Side-chain replacements in a nanobody against HigB toxin

The target is the bacterial toxin HigB: MIQNFRCKETERLFRRQYSLTLPPSIQRIAQRKLAILDAAEKIEDLRVPPGNRLEKLKGDRQDQYSIRINEQWRICFRWDNGNILDVEIVDYHR

The starting nanobody, numbered sequentially along its chain: EVQLVESGGGLVQAGGSLRLSCAASGSLSDVIVVGWYRQAPGKQRVVVASILFDEEIDYSNSVKGRFTISRDNAKNTVYLQMNSLKPEDTAVYYCWLMKWSRGSYWGQGTQVTVSS

Folding the sequences together gives this model.
Amino acid sequence: MIQNFRCKETERLFRRQYSLTLPPSIQRIAQRKLAILDAAEKIEDLRVPPGNRLEKLKGDRQDQYSIRINEQWRICFRWDNGNILDVEIVDYHR
Amino acid sequence: EVQLVESGGGLVQAGGSLRLSCAASGSLSDVIVVGWYRQAPGKQRVVVASILFDEEIDYSNSVKGRFTISRDNAKNTVYLQMNSLKPEDTAVYYCWLMKWSRGSYWGQGTQVTVSS
């Protein structure tokens, strides 16, 4: 279950509000992914849908995981025993 | 608690088709996402197809264009239509779902074997 967010725009999308700064093309997809994220009980639940491409991050984000919105955008978060923290939509430029 | 039972597996020649079914013991109304995994011999279990509560469907690249997931809420059943089968599709296929009320559930699996 999502406990908090790292940015207000991610929280707005989770509450089904429109973001003025995030691309319109990703907002509906992001809302679906946030709903899946909130419902997850085990980290392995997040391997579905296949397009999530669940990944444990490295380096500066080594305590975080990501699921993909598309080839550029991801949702990053920390996982703590079913609690989901610091949820953030991040631009992963290609 | 939800019980899932897969059926429809078997032996088929390359290029053939099979339809897998997954019967749920309870209502699918509390389901956020349902999917199919497969496990090839000596490999880890991987997801190949999913369908969300709002009908959004996703496939892995390995099956896209060949497999079709669907569901019949009246029968509490999920399907996987597999066309243009390849020997690489040989695996045990598992139905899986996750509930809004939290918790995920696995079927027992059905064997699919594709011969050349």

Every structure and outcome here comes from a model's prediction, and none from an experiment.

1. In the starting binder, our first parent sequence, Asp58 in CDR2 rests against the target's Pro49 and Pro50 and hydrogen-bonds to the Gly51 backbone. Ser104 in CDR3 hydrogen-bonds to the target's Asp45. Does the D58Y, S104N mutant enhance binding? Prediction: No, it greatly reduces binding. The model cannot place the mutant reliably. Larger side chains may spoil these short-range hydrogen bonds, though either replacement could be responsible.

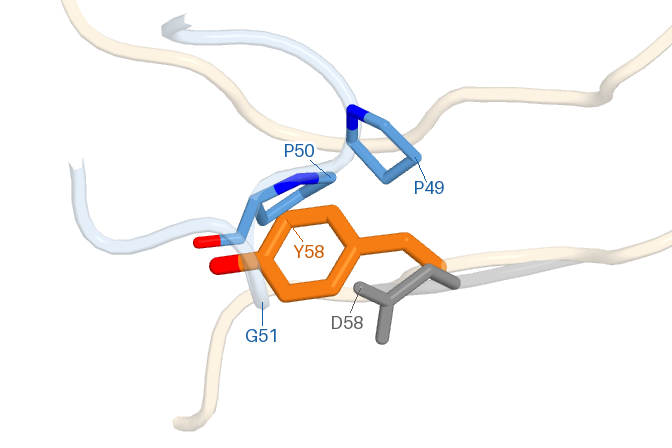
D58Y, overlaid on the parent's pose near target Pro49, Pro50 and Gly51, with the old side chain gray, the new one orange and target residues blue. Dashes in these pictures mark polar contacts in a single prediction; a bond that most other predictions lack is treated as absent in the text.

2. The binder's Phe53, in CDR2, has no consistent contact with the target. How does F53Y affect affinity? Prediction: Affinity increases. Tyr53 just brushes the target's Arg32. Its hydroxyl may suit this polar surroundings better than a bare ring does, although so light a contact explains little. F53Y joins the parent sequence.

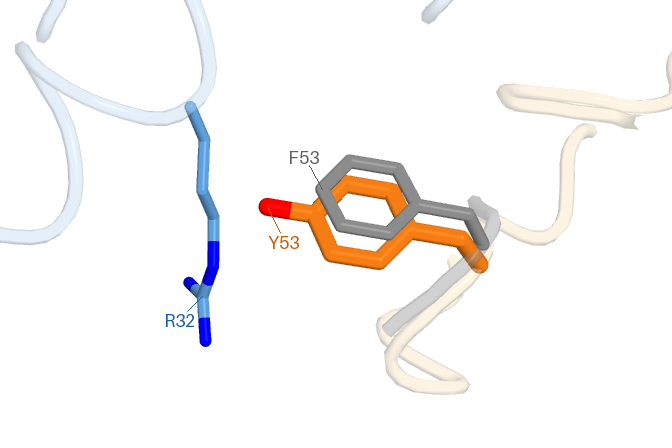
F53Y beside target Arg32.

3. Lys99, in the binder's CDR3, grazes the target's Ala39. Is K99Y worse at binding than the parent sequence? Prediction: Yes, far worse. Tyr99 still only grazes Ala39, and the binder's Ile32 now reaches that residue too. But the binder's Met98 leaves target Ile36, and its Arg102 stops packing against target Glu41. The ring may shift the loop, or the lost positive charge may matter near this acidic part of HigB.

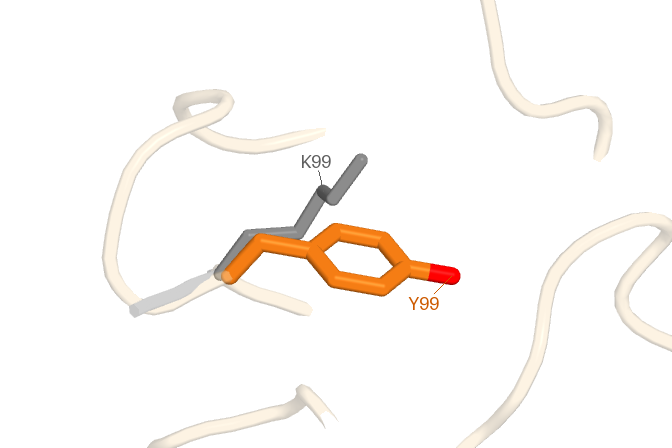
K99Y, with no target residue near enough to be drawn.

4. Gly103, in the binder's CDR3, lightly touches the target's Glu41. Does G103D damage the interface? Prediction: Yes, binding likely suffers. Asp103 puts one negative charge beside another, and repulsion plausibly displaces the loop. The binder's Ser104 loses its hydrogen bond to target Asp45, while its Ile32 and Met98 come away from target Ala35 and Ile36, respectively.

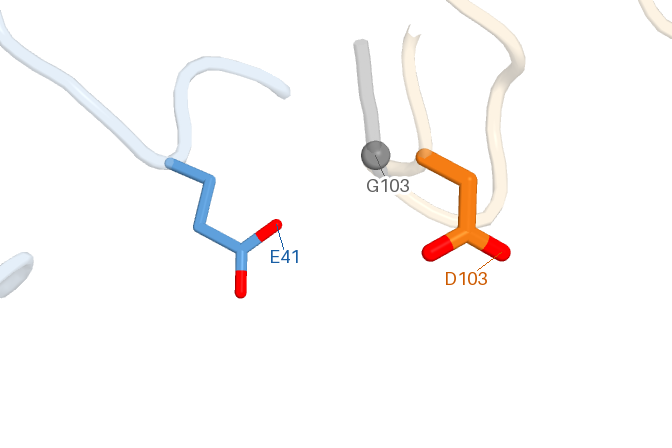
G103D beside target Glu41.

5. The binder's Asp58 contacts target Pro49, Pro50 and the Gly51 backbone, and its Gly103 sits at the edge of target Glu41. True or false: D58N with G103H would outperform the parent sequence. Prediction: False, it would badly underperform. Asn58 keeps the proline packing but loses the hydrogen bond, and His103 hardly engages Glu41. Contacts shift elsewhere: the binder's Ser50 leaves target Pro49, and its Arg102 trades packing on target Glu41 for a salt bridge with Asp38. Position 58 may need a carboxylate, or 103 may have little tolerance for a side chain; this pair cannot tell us which.

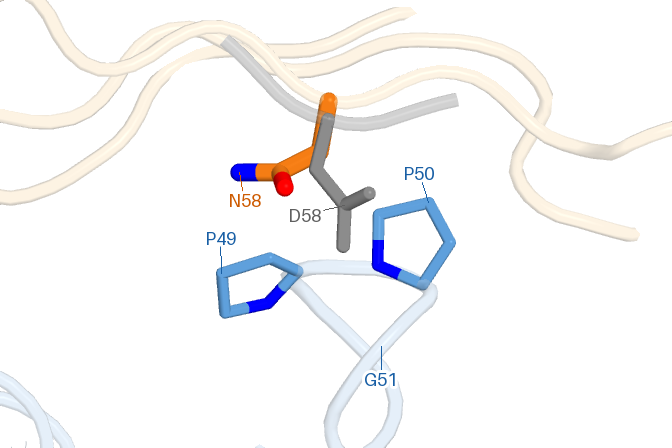
D58N with target Pro49, Pro50 and Gly51.

6. Trp96, at the base of the binder's CDR3, lies against the target's Asp45 and Val48. What is the likely effect of W96I? Prediction: Likely a large loss in binding. No dependable arrangement of the complex emerges. Isoleucine is hydrophobic too, but probably cannot fill the space of the broad indole ring.

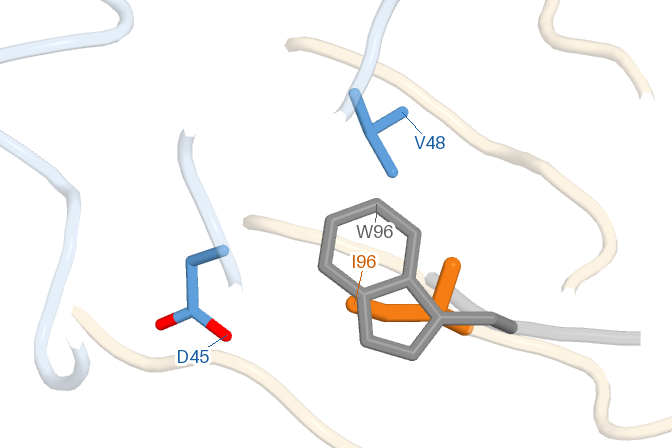
W96I with target Asp45 and Val48.

7. In the binder's CDR2, Asp54 forms a salt bridge with target Arg32, Asp58 contacts the Pro49 to Gly51 stretch, and Tyr59 skims Pro50. In CDR3, Arg102 leans on target Ala39 and Glu41. Does combining D54Y, D58H, Y59M and R102L enhance binding? Prediction: No, it sharply reduces binding. The mutant's position on HigB is uncertain. Stripping several charged interface residues at once is a plausible cause, but none can be singled out.

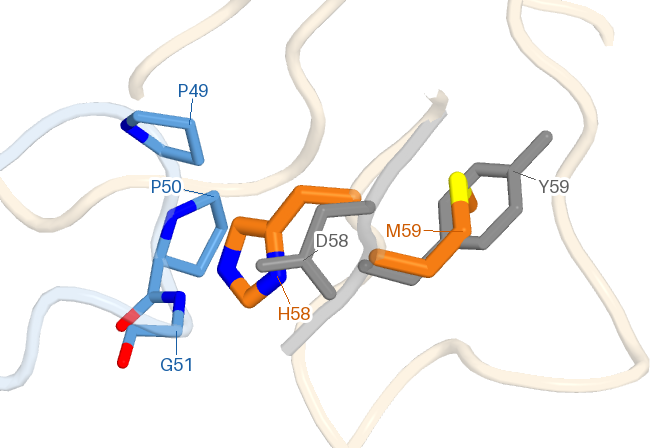
D58H and Y59M, overlaid on the parent's pose near target Pro49, Pro50 and Gly51.

8. The binder's Val33, in CDR1, brushes target Val48; its Leu52 meets Ile36; its Asp54 pairs with Arg32; and its Met98 lies across Ile36, Ala39, Ala40 and Asp45. How do V33I, L52F, D54Q and M98R together affect affinity? Prediction: Affinity decreases steeply. The model settles on no trustworthy complex. Glutamine cannot keep the salt bridge, and arginine brings charge into a largely nonpolar patch. Either could contribute, as could the added bulk at 52.

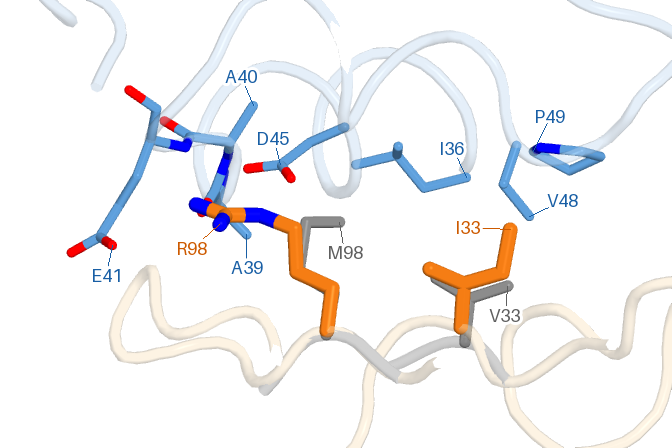
M98R and V33I, overlaid on the parent's pose near target Ile36, Ala39, Ala40, Glu41, Asp45, Val48 and Pro49.

9. The binder's Tyr53 lightly touches target Arg32, while Ser101 in CDR3 has no lasting target contact. Is the Y53F, S101G mutant worse at binding than the parent sequence? Prediction: Yes, much worse. Its placement is unreliable. Y53F undoes the earlier gain, but the starting binder formed an interface with Phe53, so S101G probably contributes too, perhaps by making the loop too flexible.

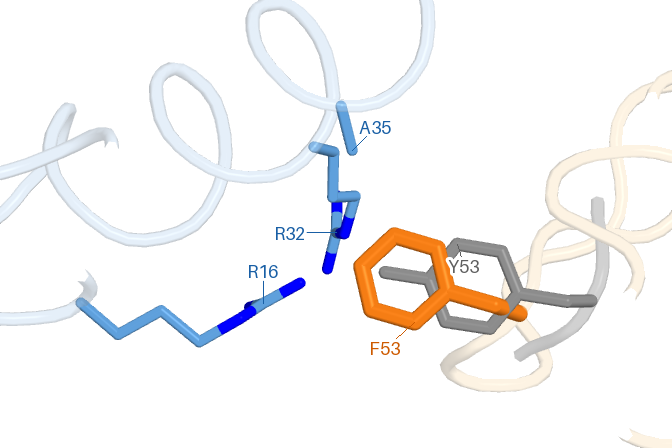
Y53F with target Arg16, Arg32 and Ala35.

10. The binder's Arg102 rests on the target's Ala39 and Glu41. Does R102K damage the interface? Prediction: Yes, binding likely suffers severely. Lys102 leaves Ala39 and only skims Glu41, although the binder's Gly103 backbone gains a hydrogen bond to that glutamate. The charge is unchanged, so arginine's broad, flat guanidinium group seems to be what matters.

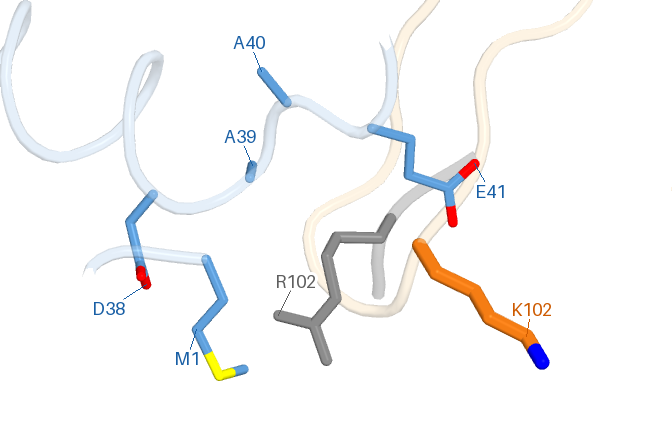
R102K with target Met1, Asp38, Ala39, Ala40 and Glu41.

11. The binder's Asp54 pairs with target Arg32, and its Asp58 lies on Pro49 and Pro50 while bonding to the Gly51 backbone. True or false: D54W with D58S would outperform the parent sequence. Prediction: False, it would fall far short. No convincing binding position is found. Tryptophan cannot form the salt bridge and serine may be too short for the hydrogen bond, though their effects are not separated.

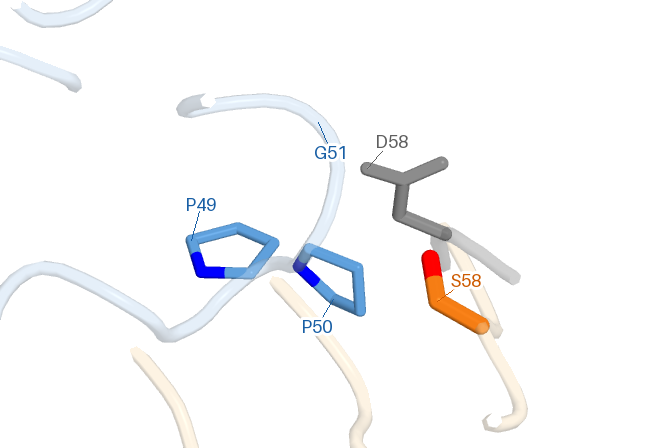
D58S with target Pro49, Pro50 and Gly51.

12. The binder's Lys99 and Gly103 make only glancing contact with target Ala39 and Glu41, respectively. What is the likely effect of K99D with G103K? Prediction: Likely a heavy loss in binding. The model cannot dock this mutant with confidence. Lysine might seem a good partner for Glu41, but acidic, aromatic and basic residues at 103 have now all appeared in poorer mutants, hinting that the loop needs glycine. The charge reversal at 99 could equally be responsible.

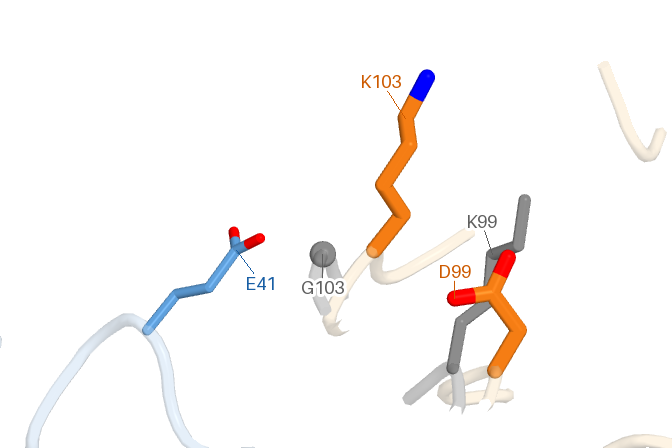
G103K and K99D near target Glu41.

13. Gly35, at the end of the binder's CDR1, just reaches the target's Val48. Does G35N enhance binding? Prediction: No, it strongly reduces binding. The complex is left poorly defined. Val48 nestles among the binder's Tyr37, Val47 and Trp96, and a polar side chain at 35 probably intrudes on that hydrophobic space.

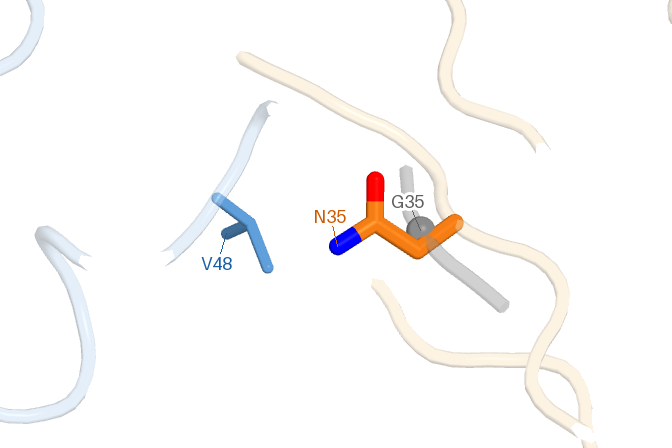
G35N beside target Val48.

14. The binder's Tyr53 makes slight contact with target Arg32. How does Y53Q affect affinity? Prediction: Affinity decreases. Gln53 holds no steady contact, the binder's Asp54 loses its packing against Arg32, and its Ile32 leaves target Ala35. Since tyrosine does better than both phenylalanine and glutamine, ring and hydroxyl seem to be useful together.

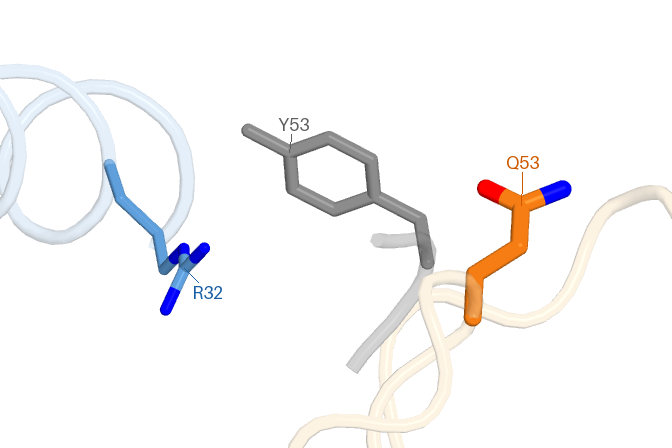
Y53Q beside target Arg32.

15. The binder's Val31, in CDR1, has no regular target contact, and its Leu52, in CDR2, lies against target Ile36. Is the V31S, L52A mutant worse at binding than the parent sequence? Prediction: No, it is better. Ser31 stays clear of the target and Ala52 only brushes Arg32. However, the binder's Tyr53 now packs against target Arg32 and hydrogen-bonds to Arg16, and its Ile32 reaches Ala39. The binder's Trp100 and Arg102 loosen from target Ala35 and Glu41, respectively. A smaller residue at 52 may let CDR2 settle closer, though V31S could share the credit. Both replacements are carried forward.

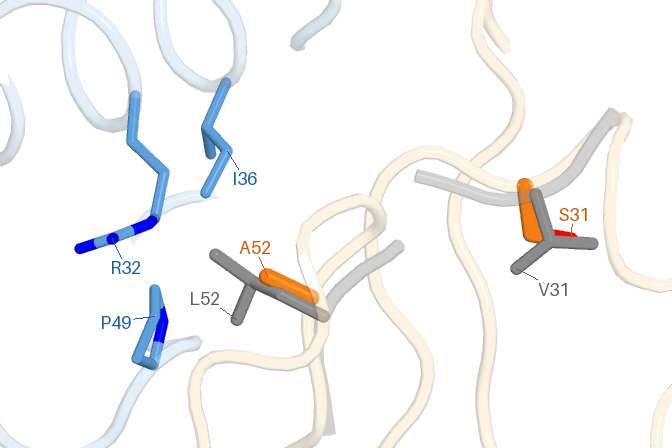
L52A and V31S near target Arg32, Ile36 and Pro49.

16. The binder's Val33 now packs against target Val48, and its Met98 covers Ile36, Ala39, Ala40 and Asp45. Its Glu55 and Ile57, in CDR2, have no persistent target contacts. Do V33I, E55D, I57T and M98L together damage the interface? Prediction: No, they likely benefit binding. Ile33 extends to target Pro49 as well as Val48, while Leu98 gives up Ile36 and keeps the rest. Asp55 and Thr57 remain off the interface. A snugger hydrophobic fit is a reasonable explanation, though no replacement is tested alone. This mutant becomes the parent sequence.

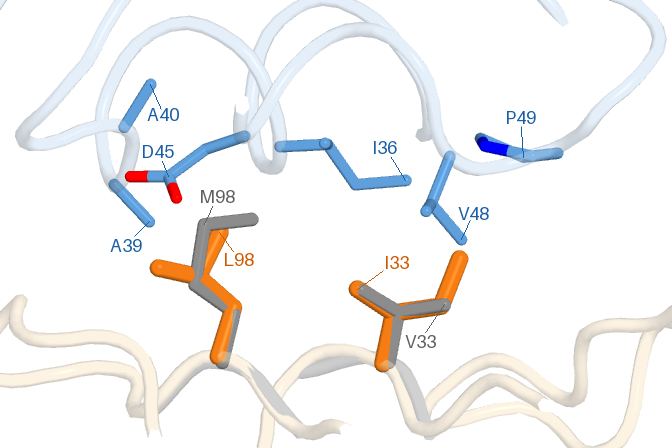
M98L and V33I with target Ile36, Ala39, Ala40, Asp45, Val48 and Pro49.

17. The binder's Ile32, in CDR1, sits on the target helix at Ala35, Ile36 and Ala39. True or false: I32K would outperform the parent sequence. Prediction: False, it would do far worse. Lys32 keeps both alanines and hydrogen-bonds to the Ala35 backbone, but loses Ile36. That bond apparently cannot repay the lost packing and the cost of bringing charge onto a nonpolar surface.

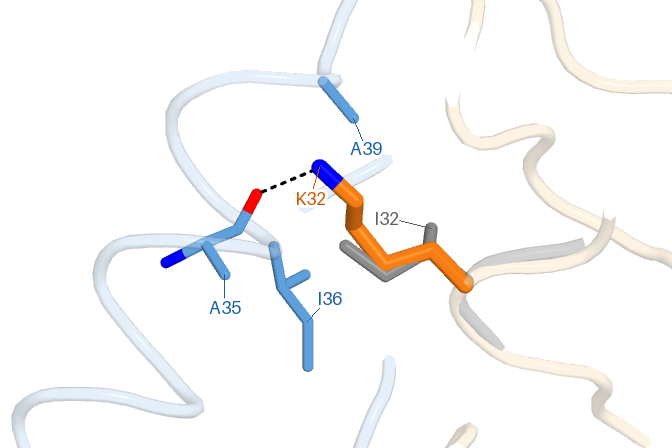
I32K with target Ala35, Ile36 and Ala39.

18. Trp100, in the binder's CDR3, only skims target Ala35 and Ala39. What is the likely effect of W100R? Prediction: Likely no real change. Arg100 grazes Ala39, and the binder's Ala52 now packs against target Arg32. Position 100 probably lies far enough toward the rim to accept either side chain. The parent sequence keeps Trp100.

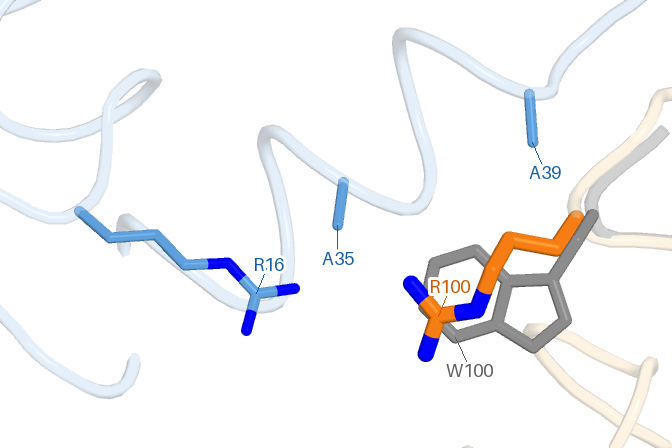
W100R with target Arg16, Ala35 and Ala39.

19. The binder's Ile33 contacts target Val48 and Pro49, and its Trp96 contacts Asp45 and Val48. Does I33M with W96V enhance binding? Prediction: No, it greatly reduces binding. Met33 adds target Ile36 to its contacts, but Val96 loses Asp45 and scarcely reaches Val48, and the binder's Leu98 leaves Ala40. Given the result for W96I, the missing tryptophan is the likelier cause, though Met33 is not tested alone.

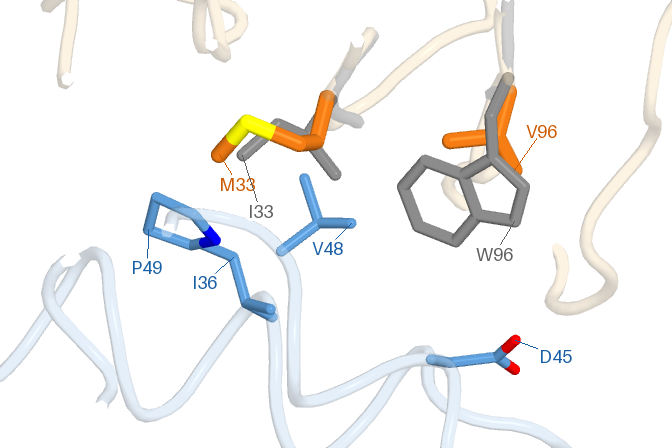
I33M and W96V with target Ile36, Asp45, Val48 and Pro49.

The best design overall is mutant 16, which carries V31S, V33I, L52A, F53Y, E55D, I57T and M98L. It is predicted to bind far better than the starting nanobody, with a confidently modelled interface.

Its sequence is: EVQLVESGGGLVQAGGSLRLSCAASGSLSDSIIVGWYRQAPGKQRVVVASIAYDDETDYSNSVKGRFTISRDNAKNTVYLQMNSLKPEDTAVYYCWLLKWSRGSYWGQGTQVTVSS

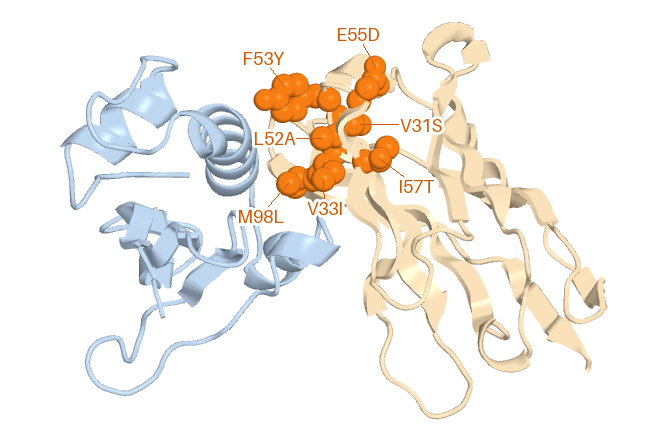
The whole final complex, with the target pale blue, the binder pale orange and side chains that differ from the start as orange spheres.

What does HigB want from a binder? The predictions favor a hydrophobic center. The binder's Ile33, Tyr37, Val47 and Trp96 surround target Val48, with the large ring at 96 apparently essential and glycine at 35 leaving room. Aliphatic residues at binder positions 32 and 98 cover the target patch formed by Ala35, Ile36, Ala39 and Ala40.

Around that center, they favor specific polar partners. The binder's Asp54 and Glu56 form salt bridges with target Arg32, while Tyr53, next to a small Ala52, packs against that arginine and hydrogen-bonds to Arg16. The binder's Asp58 bonds to the target's Gly51 backbone and its Ser104 to Asp45. Its Arg102 ends up against target Met1 and Ala39, in a salt bridge with Asp38. Support for Asp54, Asp58 and Ser104 comes from their contacts and from combined replacements, and Glu56 is never varied.

The predictions argue against a smaller residue at binder position 96, lysine at 32 or 102, tyrosine at 99, asparagine at 35, and side chains at 103, particularly an acid facing target Glu41. Position 100 appears more forgiving, accepting arginine about as well as tryptophan.